The target is a bacterial thioredoxin-dependent peroxiredoxin.

Target sequence: MARGTRGIGAGDTAPDFTLPDQSGNRVRLRDRLGERVVVLYFYPKDDTPGCTAEACAFRDSHEVFAEAGAEVIGISSDSVDRHAAFAGRHELPFTLLSDKGGAVRKDYGVPSVLGLLPGRVTYVIDRQGTVRHVFNSMTVIDKHVKEALSVVRDLAAVED

Starting binder sequence: MLKKYLDEAKRLKKENPDSDFKRDILSKLIAKIEKYMAKGEKSKEEEERKERQYKYALEALKVA

Predicted structure:
């Protein structure tokens, strides 16, 4: 893990937000917490190879996340319509949120690469809104899913 | 050296003719590298940091 700028880390309160999903519905993070752990993952751009691989990997583990009491939510600056097309093309069963302008990405302190490429970071947020896990990697796609699932299962074992 | 990262950025841009997203970012990265190379004296530490940053940026763009 490289020394980065400040950003939201384990132990921090996850910043709240309200953003539209791929159907145009408003989704507020706090409304999804309380009953479920949220796996919130930021990614650079719909339809790029790494982002497609990441989304499909989360899709393939969707039922396991749900059984462990977690909801997966993806977030990028793509439009609602682009998210709808991306989710339809790959049969993504989870929520994609449109963060036009990157305000939520900035609130979380998601680093960019040289200010040019939006980052790829996965957060596991417990039912009280506390961040329990952060994984930041542009290149190691499968660890975003594997580590998030491990943390979600650990949280389920303790809380239930 | 920095020249190899500039050459790689240019090559990657040529290899992605249909990605406006990648091409736009690579154009900006190329400009950043060229601007840094045109500076006068640079510390060895600063240059090593820039090389790590450019290397990571190129790796990230290949995956994205």
């Amino acid at each position: 893990m490289a020394r980065g700028t400040r950003g939201i880390g384990a132990g921090d309160t996850a910043p709240d937000f309200t953003l539209p999903d791929q159907s145009g519905n408003r989704v507020r993070l706090r409304d999804r917490l309380g009953e479920r752990v949220v796996v919130l993952y930021f990614y650079p751009k719909d339809d790029t190879p790494g982002c497609t691989a990441e989304a499909c990997a989360f899709r393939d583990s969707h039922e396991v996340f749900a059984e462990a009491g977690a909801e997966v939510i993806g977030i990028s600056s793509d439009s609602v319509d682009r998210h709808a097309a991306f989710a339809g093309r790959h049969e993504l069963p989870f929520t994609l949120l449109s963060d036009k302008g990157g305000a939520v990405r900035k609130d979380y302190g998601v680093p960019s690469v040289l200010g040019l490429l939006p980052g790829r970071v996965t957060y596991v947020i417990d039912r009280q809104g506390t961040v329990r896990h952060v994984f930041n990697s542009m290149t190691v796609i499968d660890k975003h899913v594997k580590e998030a699932l491990s943390v979600v299962r650990d949280l389920a074992a303790v809380e239930d | 050296m920095l020249k190899k990262y500039l050459d790689e950025a240019k090559r990657l841009k040529k290899e992605n003719p249909d990605s406006d997203f990648k091409r736009d970012i690579l154009s900006k990265l190329i400009a950043k590298i060229e601007k840094y190379m045109a500076k006068g004296e640079k510390s060895k530490e600063e240059e090593e940091r820039k090389e790590r940053q450019y290397k990571y940026a190129l790796e990230a763009l290949k995956v994205a």

Every structure and binding outcome here is a computed prediction, with no laboratory measurement behind it.

Should the binder mutations K32Q+A64V be avoided? No, they boost predicted binding, and this variant becomes the working design. Gln32, in the binder's second helix, trades lysine's packing against target Leu116 for a hydrogen bond to the backbone of target Leu114. At the binder's C-terminus, Val64 keeps a backbone hydrogen bond to target Thr48, packs against Pro44 instead of Leu117, and adds backbone bonds to Gly50 and Cys51. Either new anchor could explain the gain.

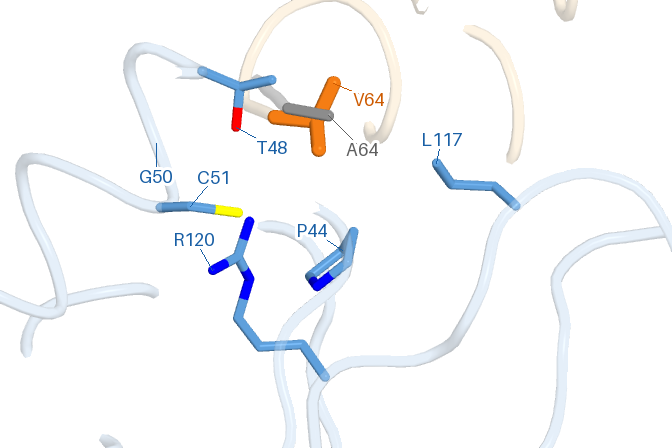
A64V near target Pro44, Thr48, Gly50 and Cys51, with the old side chain gray, the new one orange and target residues blue. Throughout, dashed lines are the polar contacts of just the one model drawn; some don't hold up in repeat predictions, and the text doesn't count them.

Does Q53E+A60L raise predicted binding? It doesn't; it lowers it. Both mutations lie in the third helix. Glu53 touches target Leu114 as glutamine did, and Leu60 adds target Leu117 to alanine's contact with Met138. However, binder Tyr56 loses its packing and hydrogen bond with that methionine, and binder Leu61 leaves Leu117. The larger side chain may be displacing its neighbors.

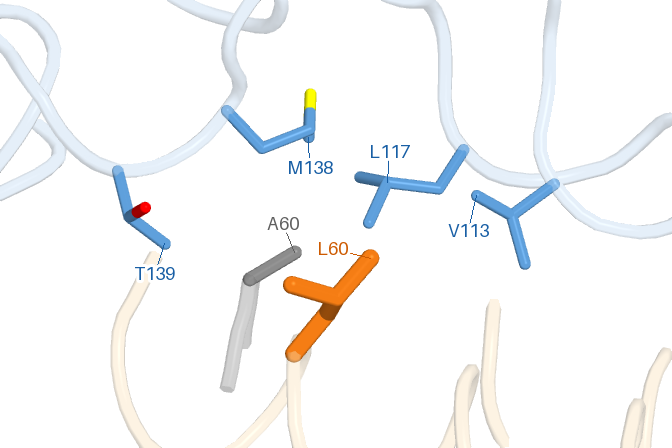
A60L beside target Leu117 and Met138.

Does F21W+A57F+A60L undermine what the working design does well? No, it builds on it in the prediction, and all three mutations carry forward. Trp21, in the second helix, adds target Pro44 to phenylalanine's contacts with Lys45, Thr48 and Leu117. In the third helix, Ala57 hardly reached the target, whereas Phe57 meets its greasy loop at Val113, Leu114, Leu116 and Leu117. Leu60 again reaches target Leu117, and binder Tyr56 again loses Met138, but the extra nonpolar burial plausibly outweighs that loss.

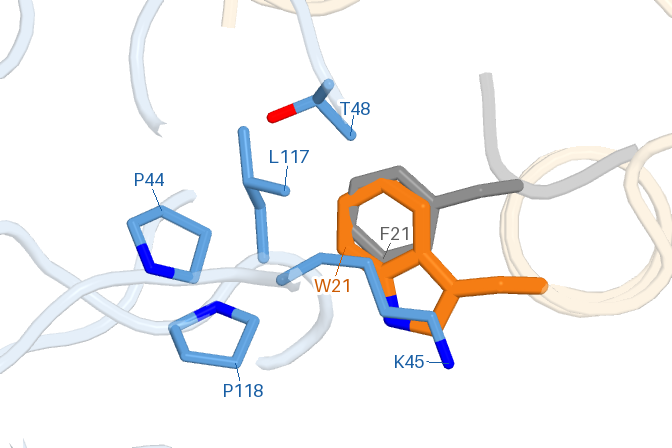
F21W beside target Pro44, Lys45, Thr48 and Leu117.

True or false: does Q32V+L60T+V64E strengthen binding? False; predicted binding gets much weaker. Val32 has no side-chain group to hydrogen-bond with target Leu114, and Thr60 offers target Leu117 and Met138 less nonpolar surface. Glu64 forms a salt bridge with target Arg120 and hydrogen bonds to Thr48 and Cys51, but gives up valine's packing on Pro44 and Leu117. A new salt bridge need not repay such losses.

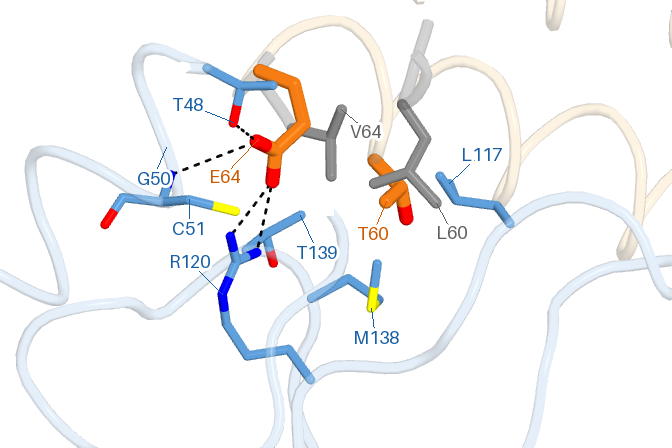
V64E and L60T with target Thr48, Cys51, Leu117, Arg120 and Met138.

If the Q32R+F57Y variant were built, would it beat the working design? Probably not; it is predicted to fall far short. Arg32 keeps the hydrogen bond to target Leu114, and Tyr57 meets the same loop residues as phenylalanine. Binder Leu29 loses target Leu116, and binder Val64 loses a hydrogen bond to Arg120. These modest changes hardly explain the drop, though burying tyrosine's hydroxyl may be costly.

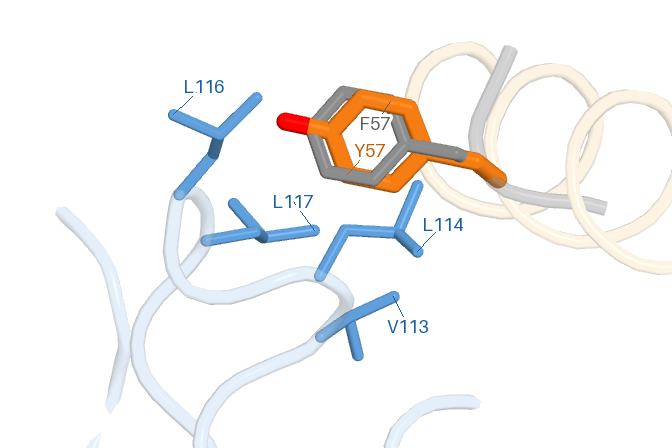
F57Y against target Val113, Leu114, Leu116 and Leu117.

Should Y54H+L60R+V63I be avoided? Yes, predicted binding drops sharply, and the model cannot place the binder reliably. In the working design, Tyr54 rests on target Leu114, Leu60 lies against Leu117 and Met138, and the backbone of Val63 bonds to Gly50. Putting charged arginine in the nonpolar site at 60 is a likely problem, although there are no dependable new contacts to check.

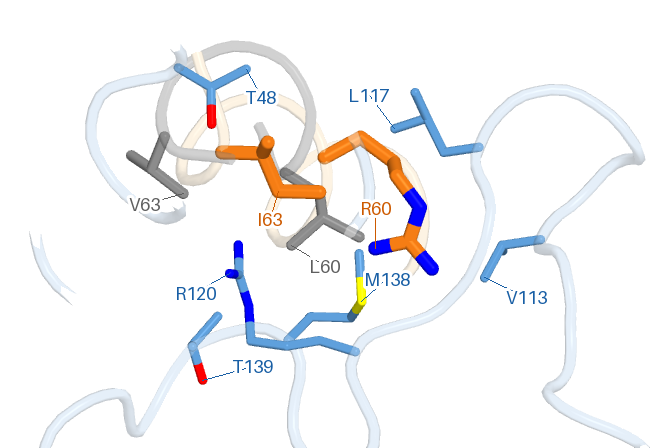
L60R and V63I with target Thr48, Leu117, Met138 and Thr139.

Does Q53E+F57L+E59M raise predicted binding? It does, and this variant becomes the working design. Glu53 still touches target Leu114, Leu57 keeps all of phenylalanine's loop partners, and position 59 makes no lasting target contact before or after. Binder Val64 even loses target Leu117 and Arg120. The contacts leave the gain unexplained; leucine may simply fit the loop more comfortably while favoring the helix.

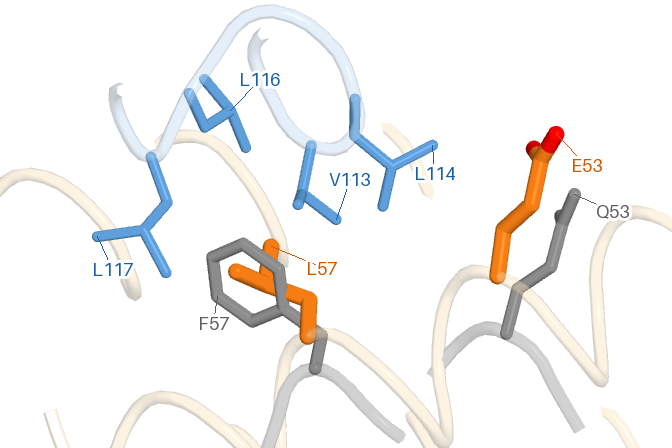
F57L and Q53E beside target Val113, Leu114, Leu116 and Leu117.

Does L29F+Q32M+L57N undermine the working design? Yes, its predicted binding suffers badly. In the second helix, Phe29 contacts target Leu114 in place of Leu116, and Met32 packs on both but forfeits the hydrogen bond. Polar Asn57 retains only target Leu114, while binder Tyr54, Tyr56 and Leu60 each lose a loop contact. The hydrophobic center of the interface appears to loosen.

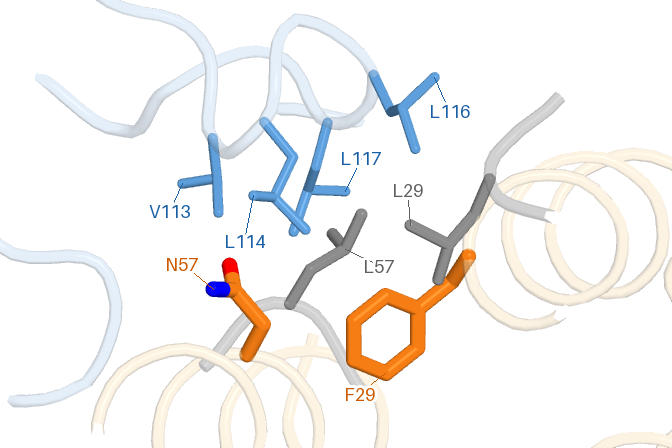
L57N and L29F with target Val113, Leu114, Leu116 and Leu117.

True or false: does W21F+K28L+Y54K strengthen binding? False; it is modelled as far weaker. Phe21 picks up target Pro118 but loses Pro44 and Thr48. Leu28 touches target Leu116 as lysine did, Lys54 only grazes the Leu114 that tyrosine covered, and binder Gln32 loses its hydrogen bond. Shrinking one ring and removing another probably leaves both patches less well covered.

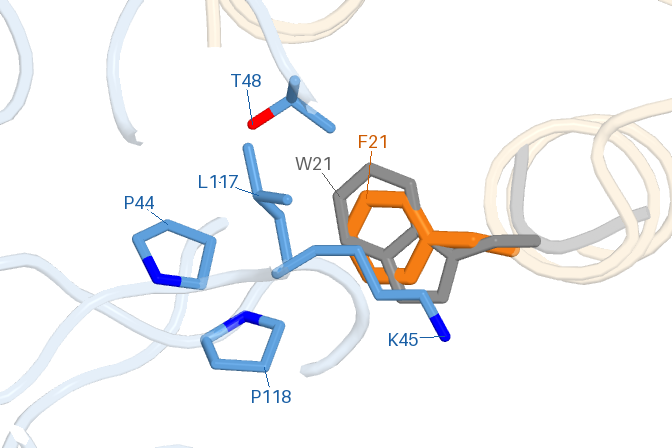
W21F near target Pro44, Lys45, Thr48, Leu117 and Pro118.

If W21F+Y56F+L57A were built, would it outperform the working design? Probably not; its expected binding is much poorer. Here Phe21 keeps all of tryptophan's partners, and Phe56 still packs against target Val113. The clearest change is at Ala57, which merely brushes target Val113 and Leu114 and no longer reaches Leu116 or Leu117, presumably leaving a gap where leucine sat.

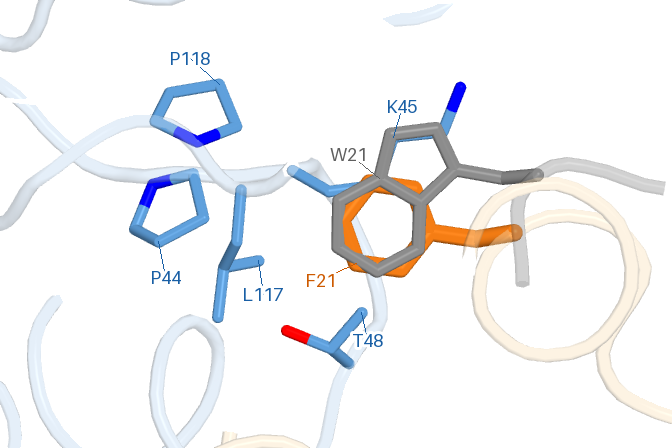
W21F with target Pro44, Lys45, Thr48 and Leu117.

Should I25V+L57D be avoided? Yes, predicted binding falls steeply, and the binder shifts on the target. Val25 packs against target Leu117, which isoleucine only brushed, but Asp57 keeps just Val113. Binder Trp21 loses target Pro44, Lys28 loses Leu116, and Gln32 loses its hydrogen bond. Burying a carboxylate among leucines is costly, which may drive the shift.

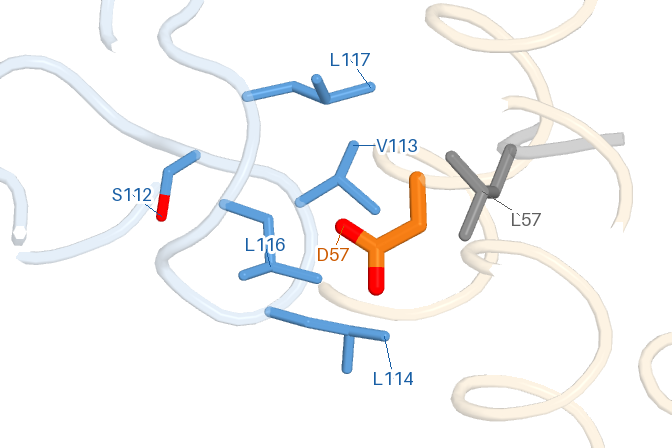
L57D beside target Val113, Leu114, Leu116 and Leu117.

Does E53K+L57V raise predicted binding? It doesn't; it lowers it greatly. Lys53 reverses the charge but still touches target Leu114. Val57 keeps target Val113 and Leu114 while losing Leu116 and Leu117. Being nonpolar seems insufficient if the side chain is too short to span the loop, though the charge reversal may also contribute.

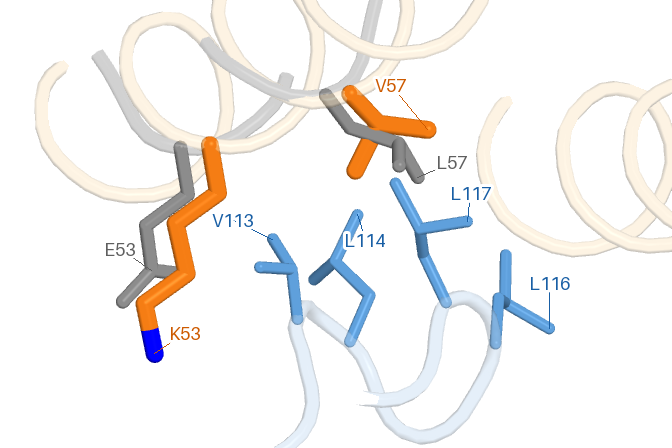
L57V and E53K with target Val113, Leu114, Leu116 and Leu117.

Does W21E+L29W undermine the working design? Yes, severely: predicted binding falls, and no reliable bound structure emerges. Glutamate replaces the broad ring that covered target Pro44, Lys45, Thr48 and Leu117, while tryptophan replaces a leucine resting on target Leu116. Lost packing at 21, crowding at 29, or both could be responsible.

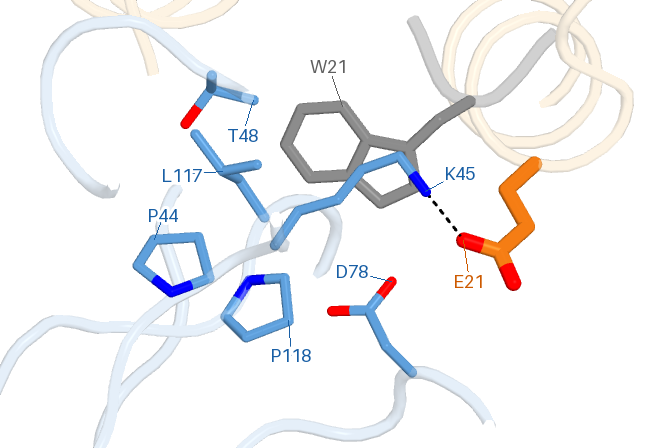
W21E near target Pro44, Lys45, Thr48 and Leu117.

True or false: does I25V+Q32K+L57Y strengthen binding? False; computed binding is much weaker. Val25 loses isoleucine's faint contact with the target, Lys32 trades the hydrogen bond to target Leu114 for packing on Leu116, and binder Trp21 loses Pro44. Tyr57 reaches all of leucine's partners, but its hydroxyl may suit them poorly. Both tyrosine variants also change position 32, so the cause remains uncertain.

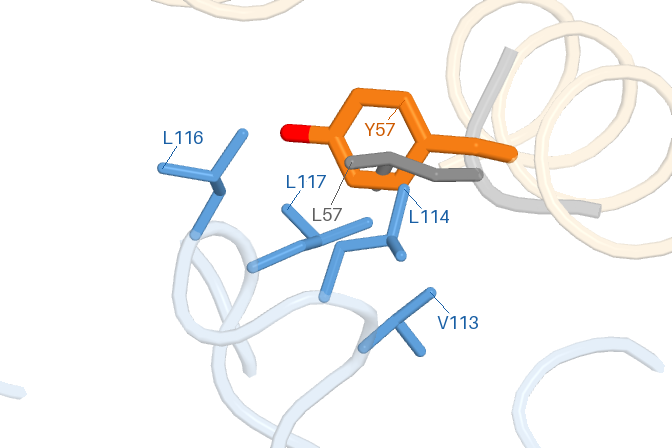
L57Y against target Val113, Leu114, Leu116 and Leu117.

If W21F+L57F+L61I were built, would it beat the working design? Probably not; it is predicted to fall short. Phe21 loses target Pro44, Ile61 gives up leucine's slight touch on target Leu117, and Phe57 preserves the loop contacts. The decline is milder than in the other variants that change Leu57, perhaps because phenylalanine still fills the site with a wholly nonpolar group.

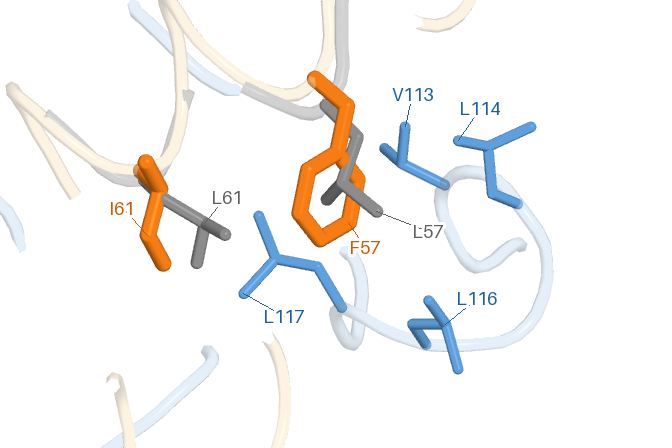
L57F and L61I with target Val113, Leu114, Leu116 and Leu117.

Should I25L+K28Y+L57I be avoided? Yes, predicted binding drops a long way, leaving no trustworthy placement of the binder. All three original residues face the target's loop: Ile25 grazes Leu116 and Leu117, Lys28 lies on Leu116, and Leu57 spans the patch. Isoleucine's branching near the backbone or tyrosine's bulk might spoil the fit, but no contacts are available to decide.

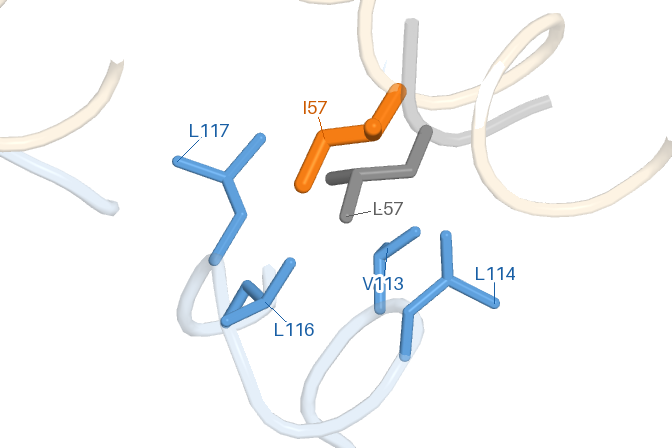
L57I beside target Val113, Leu114, Leu116 and Leu117.

The best design overall carries F21W+K32Q+Q53E+A57L+E59M+A60L+A64V. It is predicted to bind far better than the starting binder, with a confidently modelled interface.

Final binder sequence: MLKKYLDEAKRLKKENPDSDWKRDILSKLIAQIEKYMAKGEKSKEEEERKEREYKYLLMLLKVV

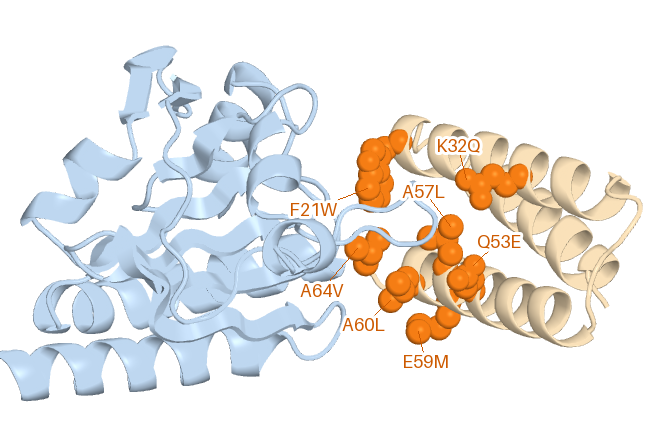
The whole final complex, with the target pale blue, the binder pale orange and side chains that differ from the start as orange spheres.

What does this target want from a binder? The predictions favor nonpolar cover for its loop of Val113, Leu114, Leu116 and Leu117. Binder position 57 is central, with leucine in the best design and phenylalanine a workable alternative. Around it, binder Lys28 and Leu29 meet target Leu116, Glu53 and Tyr54 meet Leu114, Tyr56 meets Val113, and Leu60 bridges Leu117 and Met138.

They also favor a large aromatic at binder position 21, preferably tryptophan, over target Pro44, Lys45, Thr48 and Leu117. Glutamine at 32 supplies a hydrogen bond to the target's Leu114 backbone. A small nonpolar valine at 64 packs on target Pro44 while its backbone bonds to Thr48, Gly50 and Cys51.

The predictions disfavor short, polar, charged or beta-branched side chains at 57, and charges at 21, 60 or 64, even one that forms a salt bridge. Every variant changes several residues together, so these preferences are inferred from patterns, and none is established for a single mutation.